# Nanobody variants against a bacterial AtuA-related protein

The target is an AtuA-related protein from bacteria.

Target sequence: MPKVMLKDVCHARSGDKGDTVNLGLLCYDPADYDWVKQHVTAEAVLKHFAPLAKGPARRFELPNLSAFNFLIEHALDGGVTKALMIDGHGKGYSACLLEMMIDCDVAPKGLASRGHPGQPTGEAA

Starting nanobody, numbered sequentially along its chain like the target: QVKLEESGGGSVQTGGSLRLTCAASGRTDSILVMGWFRQAPGKEREFVSGILLMFGIIGYADSVKGRFTISRDNAKNTVDLQMNSLKPEDTAIYYCAAQLPEDSSAFNDEGAYWGQGTQVTVSS

Backbone model:
């Protein structure tokens, strides 16, 4: 059974409004959109951030952008903890998301067809 | 709660350029995605380009890649579509669309807010 790290399939960006964290997740290969949709649910994301975030989490599907947007409520109280979660590159929450390990029956097609987790597929040469 | 107003449409010859602007008003700080769809007579409305506003993540339909450029101005709550190397096949009504968090649908269906549309006509 394959175990896939999300960073190998997507890149992510993060931001916040009050105590809500906003995460954008972009598939490196558009062919992997449905694989990500199946495995990276709002529930999976919230579980990944537990107990740091209490939720709820909502997922917005952006198939025309090969992307998702997540809103995770009650993820921040502000202050020092927020600053430590956001490292010197502004990637604290997005870096955390990308470390998610996914147990799957079938690996994402774009990952299997690429020698490197970049986009677009087949342009490395 | 969100109003979208398109401008910049018109007529141009093949190979020409037009710039469309969509101005948003109302609950603009809640908009997740803005972009453009188009509908030619007798055809279904199709996605042209969109931008996830907070992160600047951009998508283009294959038919416009390399010719069209979407950009935003968050201070003015506008999204522009620069259309270069226009072809007769680009002739359509162009609609601005926006999706908010409370909408239940993807950015390509009835859940989005829509402008009234602006006509783009590309002659041979």
């Amino acid at each position: 059974m394959p175990k896939v790290m999300l960073k190998d399939v997507c890149h992510a960006r993060s931001g916040d409004k009050g105590d809500t964290v906003n995460l954008g997740l972009l598939c490196y290969d558009p062919a992997d959109y449905d694989w990500v949709k199946q495995h990276v649910t709002a529930e999976a994301v919230l579980k990944h951030f537990a107990p740091l975030a209490k939720g709820p989490a909502r997922r917005f599907e952006l198939p025309n952008l090969s992307a998702f947007n997540f809103l995770i409520e009650h993820a921040l109280d502000g202050g020092v903890t927020k600053a430590l979660m956001i490292d010197g590159h502004g990637k604290g929450y997005s870096a955390c998301l990308l470390e998610m390990m996914i147990d799957c029956d079938v690996a994402p097609k774009g990952l299997a067809s690429r020698g490197h987790p970049g986009q677009p597929t087949g342009e490395a040469a | 709660q969100v109003k979208l107003e398109e401008s910049g449409g018109g007529s141009v010859q093949t190979g020409g350029s037009l710039r469309l602007t969509c101005a948003a008003s109302g609950r603009t700080d809640s908009i997740l995605v803005m972009g453009w769809f188009r509908q030619a007579p007798g055809k279904e409305r199709e996605f042209v380009s969109g931008i996830l506003l907070m992160f600047g993540i951009i998508g283009y339909a294959d038919s416009v890649k390399g010719r069209f450029t979407i950009s935003r101005d968050n201070a003015k709550n506008t999204v522009d579509l620069q259309m270069n190397s226009l072809k007769p096949e680009d002739t359509a009504i162009y609609y601005c669309a926006a999706q908010l968090p409370e909408d239940s649908s993807a950015f390509n269906d009835e859940g989005a807010y829509w402008g009234q549309g602006t006509q783009v006509t590309v002659s041979s």

All structures and binding effects described here are computed predictions, not experimental measurements.

## CDR2 and CDR3 against the target's strands

The first variant combines p.Phe55Tyr in CDR2 with p.Pro101Ala, p.Glu102Gln and p.Ala106Met in CDR3. It is predicted to bind much more weakly than the starting design, which remains the reference (the best design so far). In the reference, Phe55 packs against the target's Arg13, Ser14, Asn22, Leu23 and Gly24 and makes a backbone hydrogen bond to Arg13, while the three CDR3 residues only graze the target. A tyrosine hydroxyl may be hard to accommodate in such a closely packed site, but the variant has no reliable pose and no mutation can be singled out.

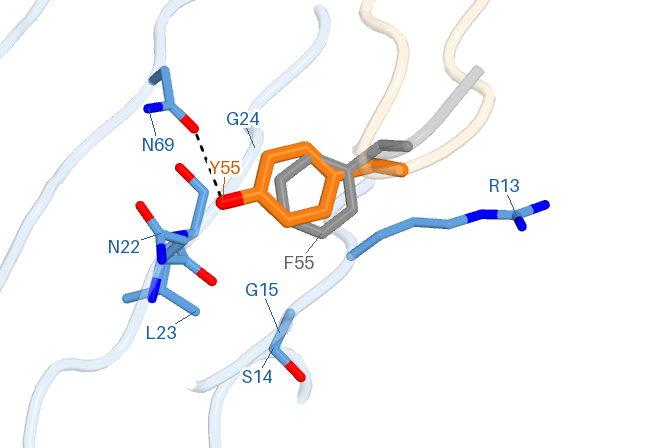
The p.Phe55Tyr site with target Arg13, Ser14 and Asn22 to Gly24, showing the old side chain in gray, the new one in orange and target residues in blue. These views use one predicted model apiece and draw its polar contacts as dashes; the text goes by what most predictions agree on, which may be fewer bonds.

Next come p.Leu52Val in CDR2 and p.Ala106Thr in CDR3. Predicted binding is stronger, and both mutations enter the reference. Leu52 packs on the target's Leu62 and Asn69, whereas the shorter valine only brushes these and Leu65. Thr106 has no steady contact, where alanine lightly touches target Glu61. The contacts do not explain the gain, and neither mutation can claim it alone.

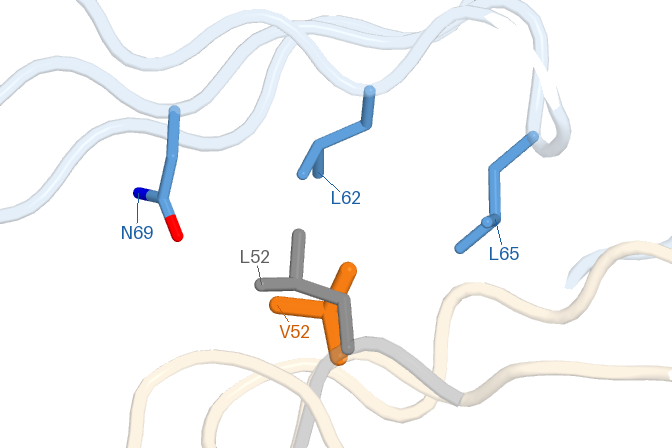
The p.Leu52Val site beside target Leu62, Leu65 and Asn69.

Two aromatic residues enter CDR2 with p.Val52Phe and p.Ile57Tyr. The pair is expected to hurt binding and is dropped. Phe52 packs on the target's Gly24, Leu62 and Asn69. Tyr57 keeps isoleucine's contacts with target Gly24 and Leu26, adds Arg13 and Leu25, and hydrogen bonds to the Arg13 backbone. Elsewhere, binder Leu32 and Val33 gain packing, but Asp29 loses its backbone hydrogen bond to target Lys17 and framework Phe47 leaves target Leu65. The two rings may shift the nanobody, buying local contacts at the expense of distant ones.

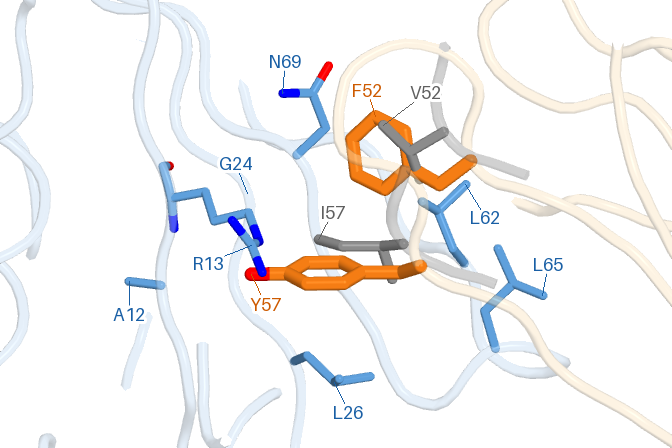
The p.Ile57Tyr and p.Val52Phe sites with target Arg13, Gly24, Leu26, Leu62 and Asn69.

A conservative set follows: p.Leu32Ile in CDR1 with p.Val52Ile, p.Met54Leu and p.Ile58Val in CDR2. This variant scores below the reference in predicted binding. Ile32 keeps the target's Phe60 and adds Asn69, Ile52 settles onto target Leu62 and Leu65, and position 58 stays marginal. Leu54 retains target Asn22 but loses methionine's packing on Gly15. Methionine's flexible, unbranched chain may fit there better, although four simultaneous changes leave the cause open.

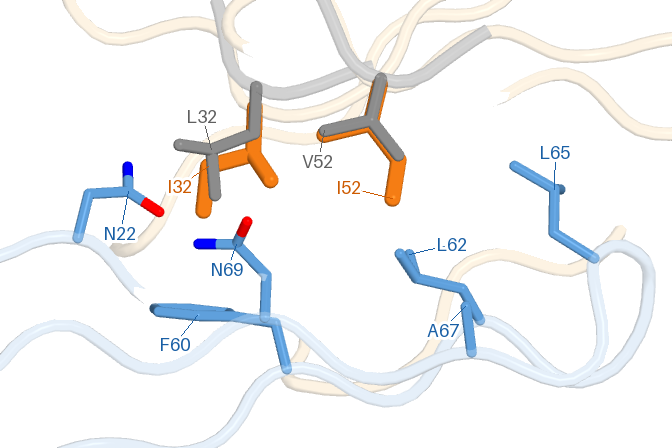
The p.Leu32Ile and p.Val52Ile sites with target Phe60, Leu62, Leu65 and Asn69.

## Around the tip of CDR2

The next variant carries p.Phe55Trp, p.Gly56Asn and p.Ile58His in CDR2, plus p.Glu102Gln in CDR3. Its predicted binding is far weaker, and the model cannot place it with confidence. Of the four original residues, only Phe55 packs firmly on the target. Tryptophan may be too large for its site. Gly56 has no steady contact, but glycine permits backbone angles that a tight loop can need, so its replacement is another suspect.

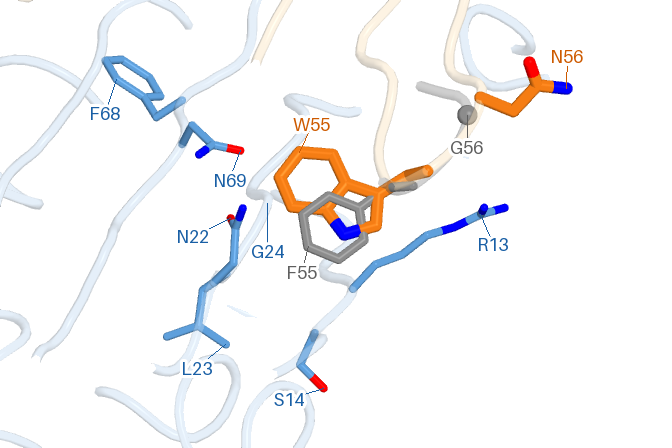
The p.Phe55Trp and p.Gly56Asn sites with target Arg13, Ser14 and Asn22 to Gly24.

Pairing p.Asp29Tyr in CDR1 with p.Gly56Lys is predicted to weaken binding sharply. Asp29 makes a backbone hydrogen bond to the target's Lys17 and offers it a complementary charge, while the neutral tyrosine hardly reaches it. Lys56 gains only glancing contact with the target's C-terminal Glu123, Ala124 and Ala125. The lost polar anchor, the lost glycine or both could be responsible.

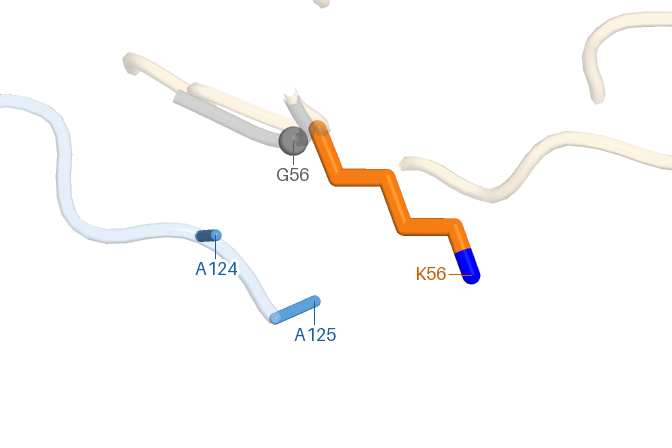
The p.Gly56Lys site near target Ala124 and Ala125.

With p.Leu32Ala and p.Ile57Gln, the nanobody is predicted to bind much more weakly. No dependable pose emerges. In the reference, Leu32 rests on the target's Phe60 and Ile57 on its Gly24 and Leu26. Shortening one side chain and making the other polar probably strips hydrophobic cover from both patches.

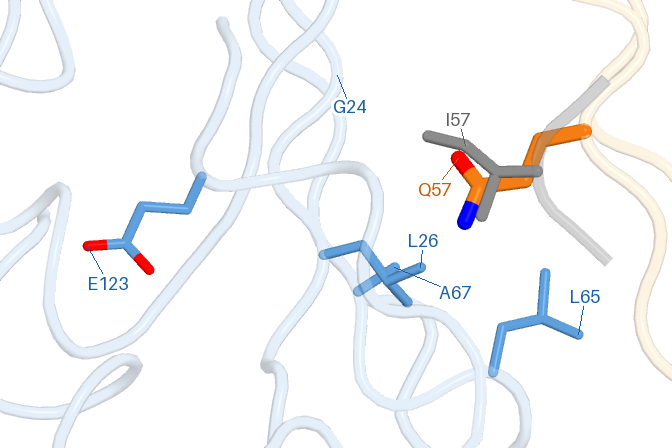
The p.Ile57Gln site with target Gly24, Leu26, Leu65 and Ala67.

Two CDR2 glycines are replaced in p.Gly50Tyr and p.Gly56Ala. The variant scores far below the reference in predicted binding and has no trustworthy pose. Gly50 lies just within reach of the target's helical Leu65, where a tyrosine ring might crowd the interface. Every variant replacing Gly56 has now fared badly, which fits a role in loop shape, though each carries other mutations too.

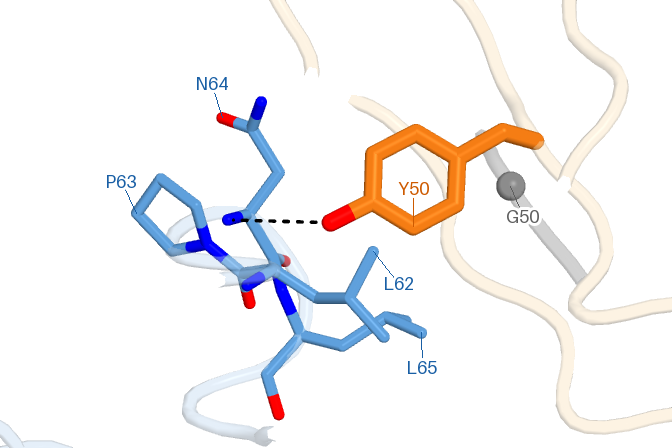
The p.Gly50Tyr site facing target Leu62, Pro63, Asn64 and Leu65.

The combination of p.Leu32Pro, p.Val52Lys, p.Met54Phe and p.Phe55Tyr is expected to hurt binding severely. Its placement is uncertain, so only the old contacts offer clues. Lysine would bring a charge beside the target's nonpolar Leu62 and Leu65, proline could distort CDR1 next to target Phe60, and the new rings alter the residues that pack on target Asn22.

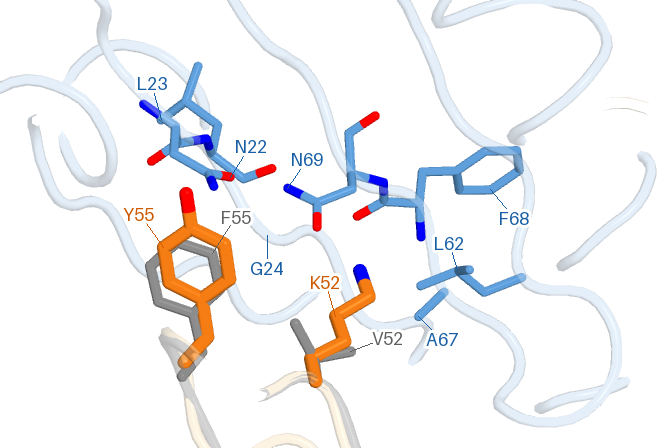
The p.Phe55Tyr and p.Val52Lys variant laid onto the earlier design's pose, with target Asn22 to Gly24, Leu62 and Asn69.

## The Arg58 to Glu61 strand and the CDR2 surface

On its own, p.Ser105Pro in CDR3 is predicted to strengthen binding, and it joins the reference. Ser105 has no steady target contact, whereas Pro105 forms a backbone-to-backbone hydrogen bond with the target's Glu61. Proline has no amide hydrogen, so it must accept this bond through its carbonyl. Its ring may hold the loop in a shape that pairs with the target strand, outweighing the loss of binder Pro101's packing on target Phe60.

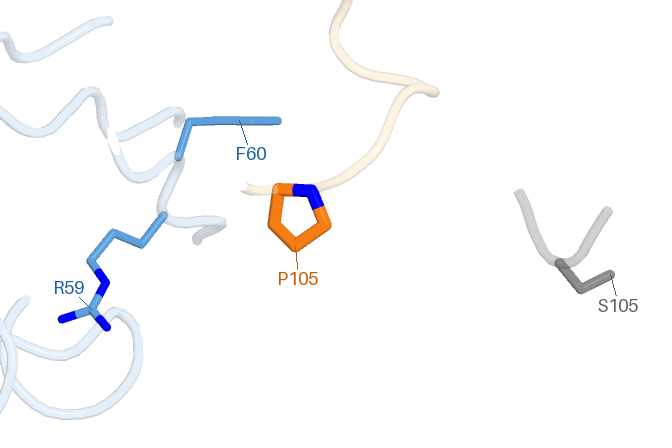
The p.Ser105Pro site by target Arg59 and Phe60, with the old binder laid onto the new pose.

Another variant brings together p.Ser30Glu in CDR1 and p.Val52Phe, p.Met54Tyr and p.Ile57Leu in CDR2. Predicted binding is much weaker. Position 30 stays out of steady contact, and Phe52 packs on the target's Leu62 and Asn69. Tyr54 keeps target Gly15 and Asn22 and adds a hydrogen bond to the Asp16 backbone. Leu57 holds target Leu26 but trades Gly24 for Arg13, and binder Pro101 returns to target Phe60. These contacts do not account for so large a drop, although both variants containing Phe52 fall short.

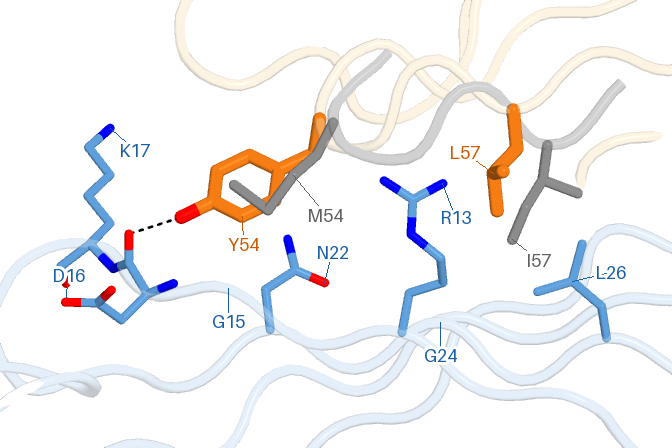
The p.Met54Tyr and p.Ile57Leu sites with target Arg13, Gly15, Asp16, Asn22, Gly24 and Leu26.

The single CDR3 mutation p.Pro101Ile is predicted to weaken binding greatly. In the current reference, Pro101 packs on the target's Leu71 and makes a backbone hydrogen bond to its Arg58. Isoleucine preserves the packing but loses the bond. This suggests that proline matters for how it positions the backbone, which hydrophobic bulk cannot replace.

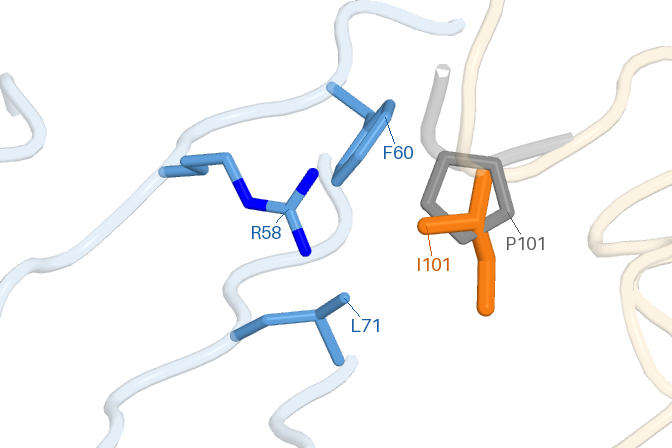
The p.Pro101Ile site with target Arg58, Phe60 and Leu71.

Another single change, p.Pro105Lys, scores far below the reference in predicted binding. The backbone bond to the target's Glu61 disappears, and lysine finds no steady contact. Its positive charge is probably unwelcome near target Arg58 and Arg59, and it gives up proline's restraint on the loop without offering anything in exchange.

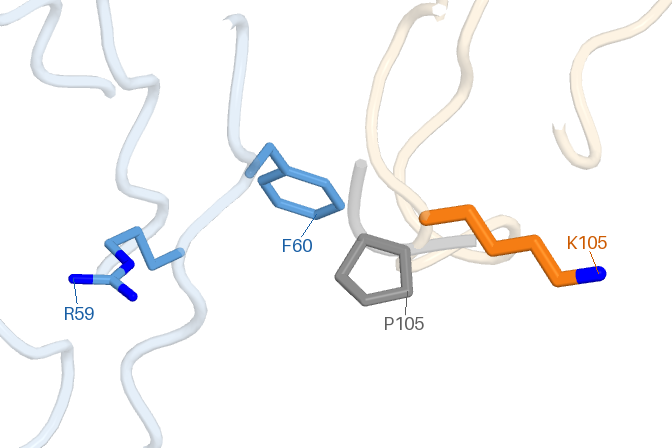
The p.Pro105Lys site near target Arg59 and Phe60.

The following variant combines p.Val52Leu and p.Ile57Trp in CDR2 with p.Gln99Leu and p.Pro105Glu in CDR3. It is predicted to bind more tightly, and all four mutations are carried forward. Leu52, the starting residue, again packs on the target's Leu62 and Asn69. Trp57 extends isoleucine's footprint on target Gly24 and Leu26 to His11, Ala12, Arg13 and Leu25, a broad strand surface that plausibly suits a flat indole ring. Leu99 packs on target Phe60, which glutamine only skims.

Glu105 keeps the backbone bond to target Glu61, packs on Phe60 and forms a salt bridge with Arg58. Proline is therefore not required for that bond, and the contrast with lysine suggests that charge matters here. Binder Pro101 moves its packing from target Leu71 to Phe60, and Thr106 loses a hydrogen bond to target Glu61. The gain belongs to the set, since none of the four is tested alone.

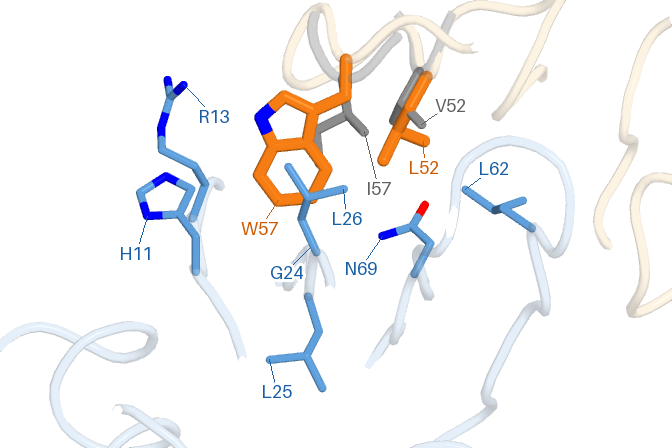
The p.Ile57Trp and p.Val52Leu sites with target His11, Arg13, Gly24 to Leu26, Leu62 and Asn69.

## The Asn64 helix and the Phe60 patch

With p.Gly50Leu in CDR2, predicted binding is essentially unchanged, and the reference keeps its glycine. Leucine packs on the target's Asn64 and Leu65, where glycine only grazes Leu65, but framework Phe47 loses its own contact with Leu65. One hydrophobic contact appears simply to replace another.

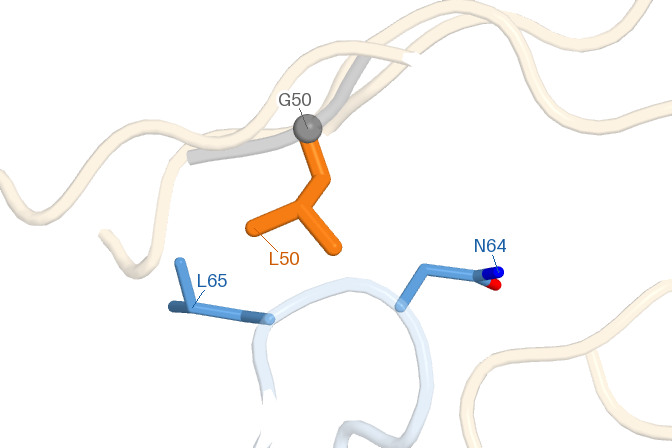
The p.Gly50Leu site against target Asn64 and Leu65.

In CDR1, p.Leu32Trp is expected to hurt binding substantially and is not kept. Tryptophan retains the target's Phe60 and reaches Asn69 and Leu71, while binder Trp57 picks up target Ala67. However, binder Leu52 loses target Asn69, Phe55 loses target Asn22, and Leu99 loses target Phe60. The large ring seems to wedge into a shared space and displace its neighbours in CDR2 and CDR3.

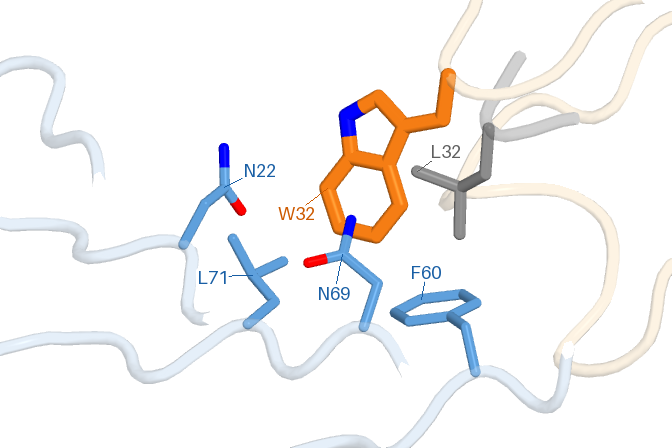
The p.Leu32Trp site with target Asn22, Phe60, Asn69 and Leu71.

## What the predictions favor

The best design differs from the start by p.Ile57Trp, p.Gln99Leu, p.Ser105Glu and p.Ala106Thr. It is predicted to bind far more tightly than the starting nanobody, with a confidently modelled interface.

Final sequence: QVKLEESGGGSVQTGGSLRLTCAASGRTDSILVMGWFRQAPGKEREFVSGILLMFGWIGYADSVKGRFTISRDNAKNTVDLQMNSLKPEDTAIYYCAALLPEDSETFNDEGAYWGQGTQVTVSS

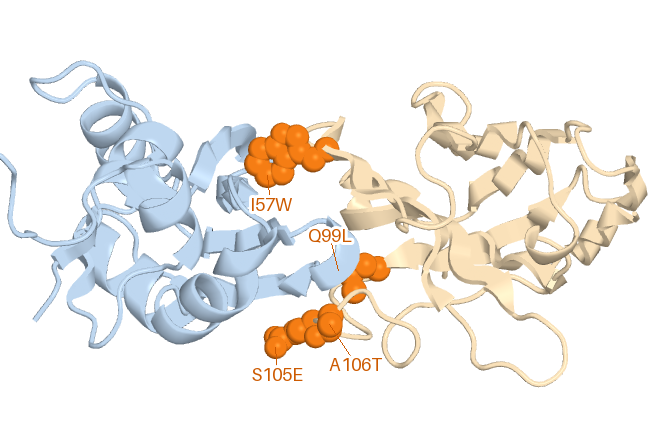
The whole final complex, with the target in pale blue, the binder in pale orange and the side chains that differ from the start as orange spheres.

The predictions favor broad nonpolar coverage of the target's strands. The binder's Phe55 and Trp57 cover target His11 to Ser14 and Asn22 to Leu26, with Met54 beside them on Asn22. Binder Leu32, Leu99 and Pro101 gather around target Phe60. Binder Val33 and a modest aliphatic residue at 52, leucine in this design, meet target Leu62, while framework Phe47 rests on target Asn64 and Leu65.

They also favor acidic residues opposite the target's basic ones, with salt bridges from binder Asp29 to Lys17 and from binder Glu105 to Arg58. CDR3 does best with its backbone paired to the target strand, through Pro101 to Arg58 and through Glu105 and Phe107 to Glu61, while binder Thr106 packs on target Glu61 and Pro63.

The clearest changes to avoid, each tested alone, are tryptophan at binder position 32, isoleucine at 101 and lysine at 105. Replacing Phe55 or Gly56, or putting phenylalanine at 52, also looks unfavorable, though that evidence comes only from combined mutations. In these models, extra bulk tends not to pay when it displaces contacts the binder already makes.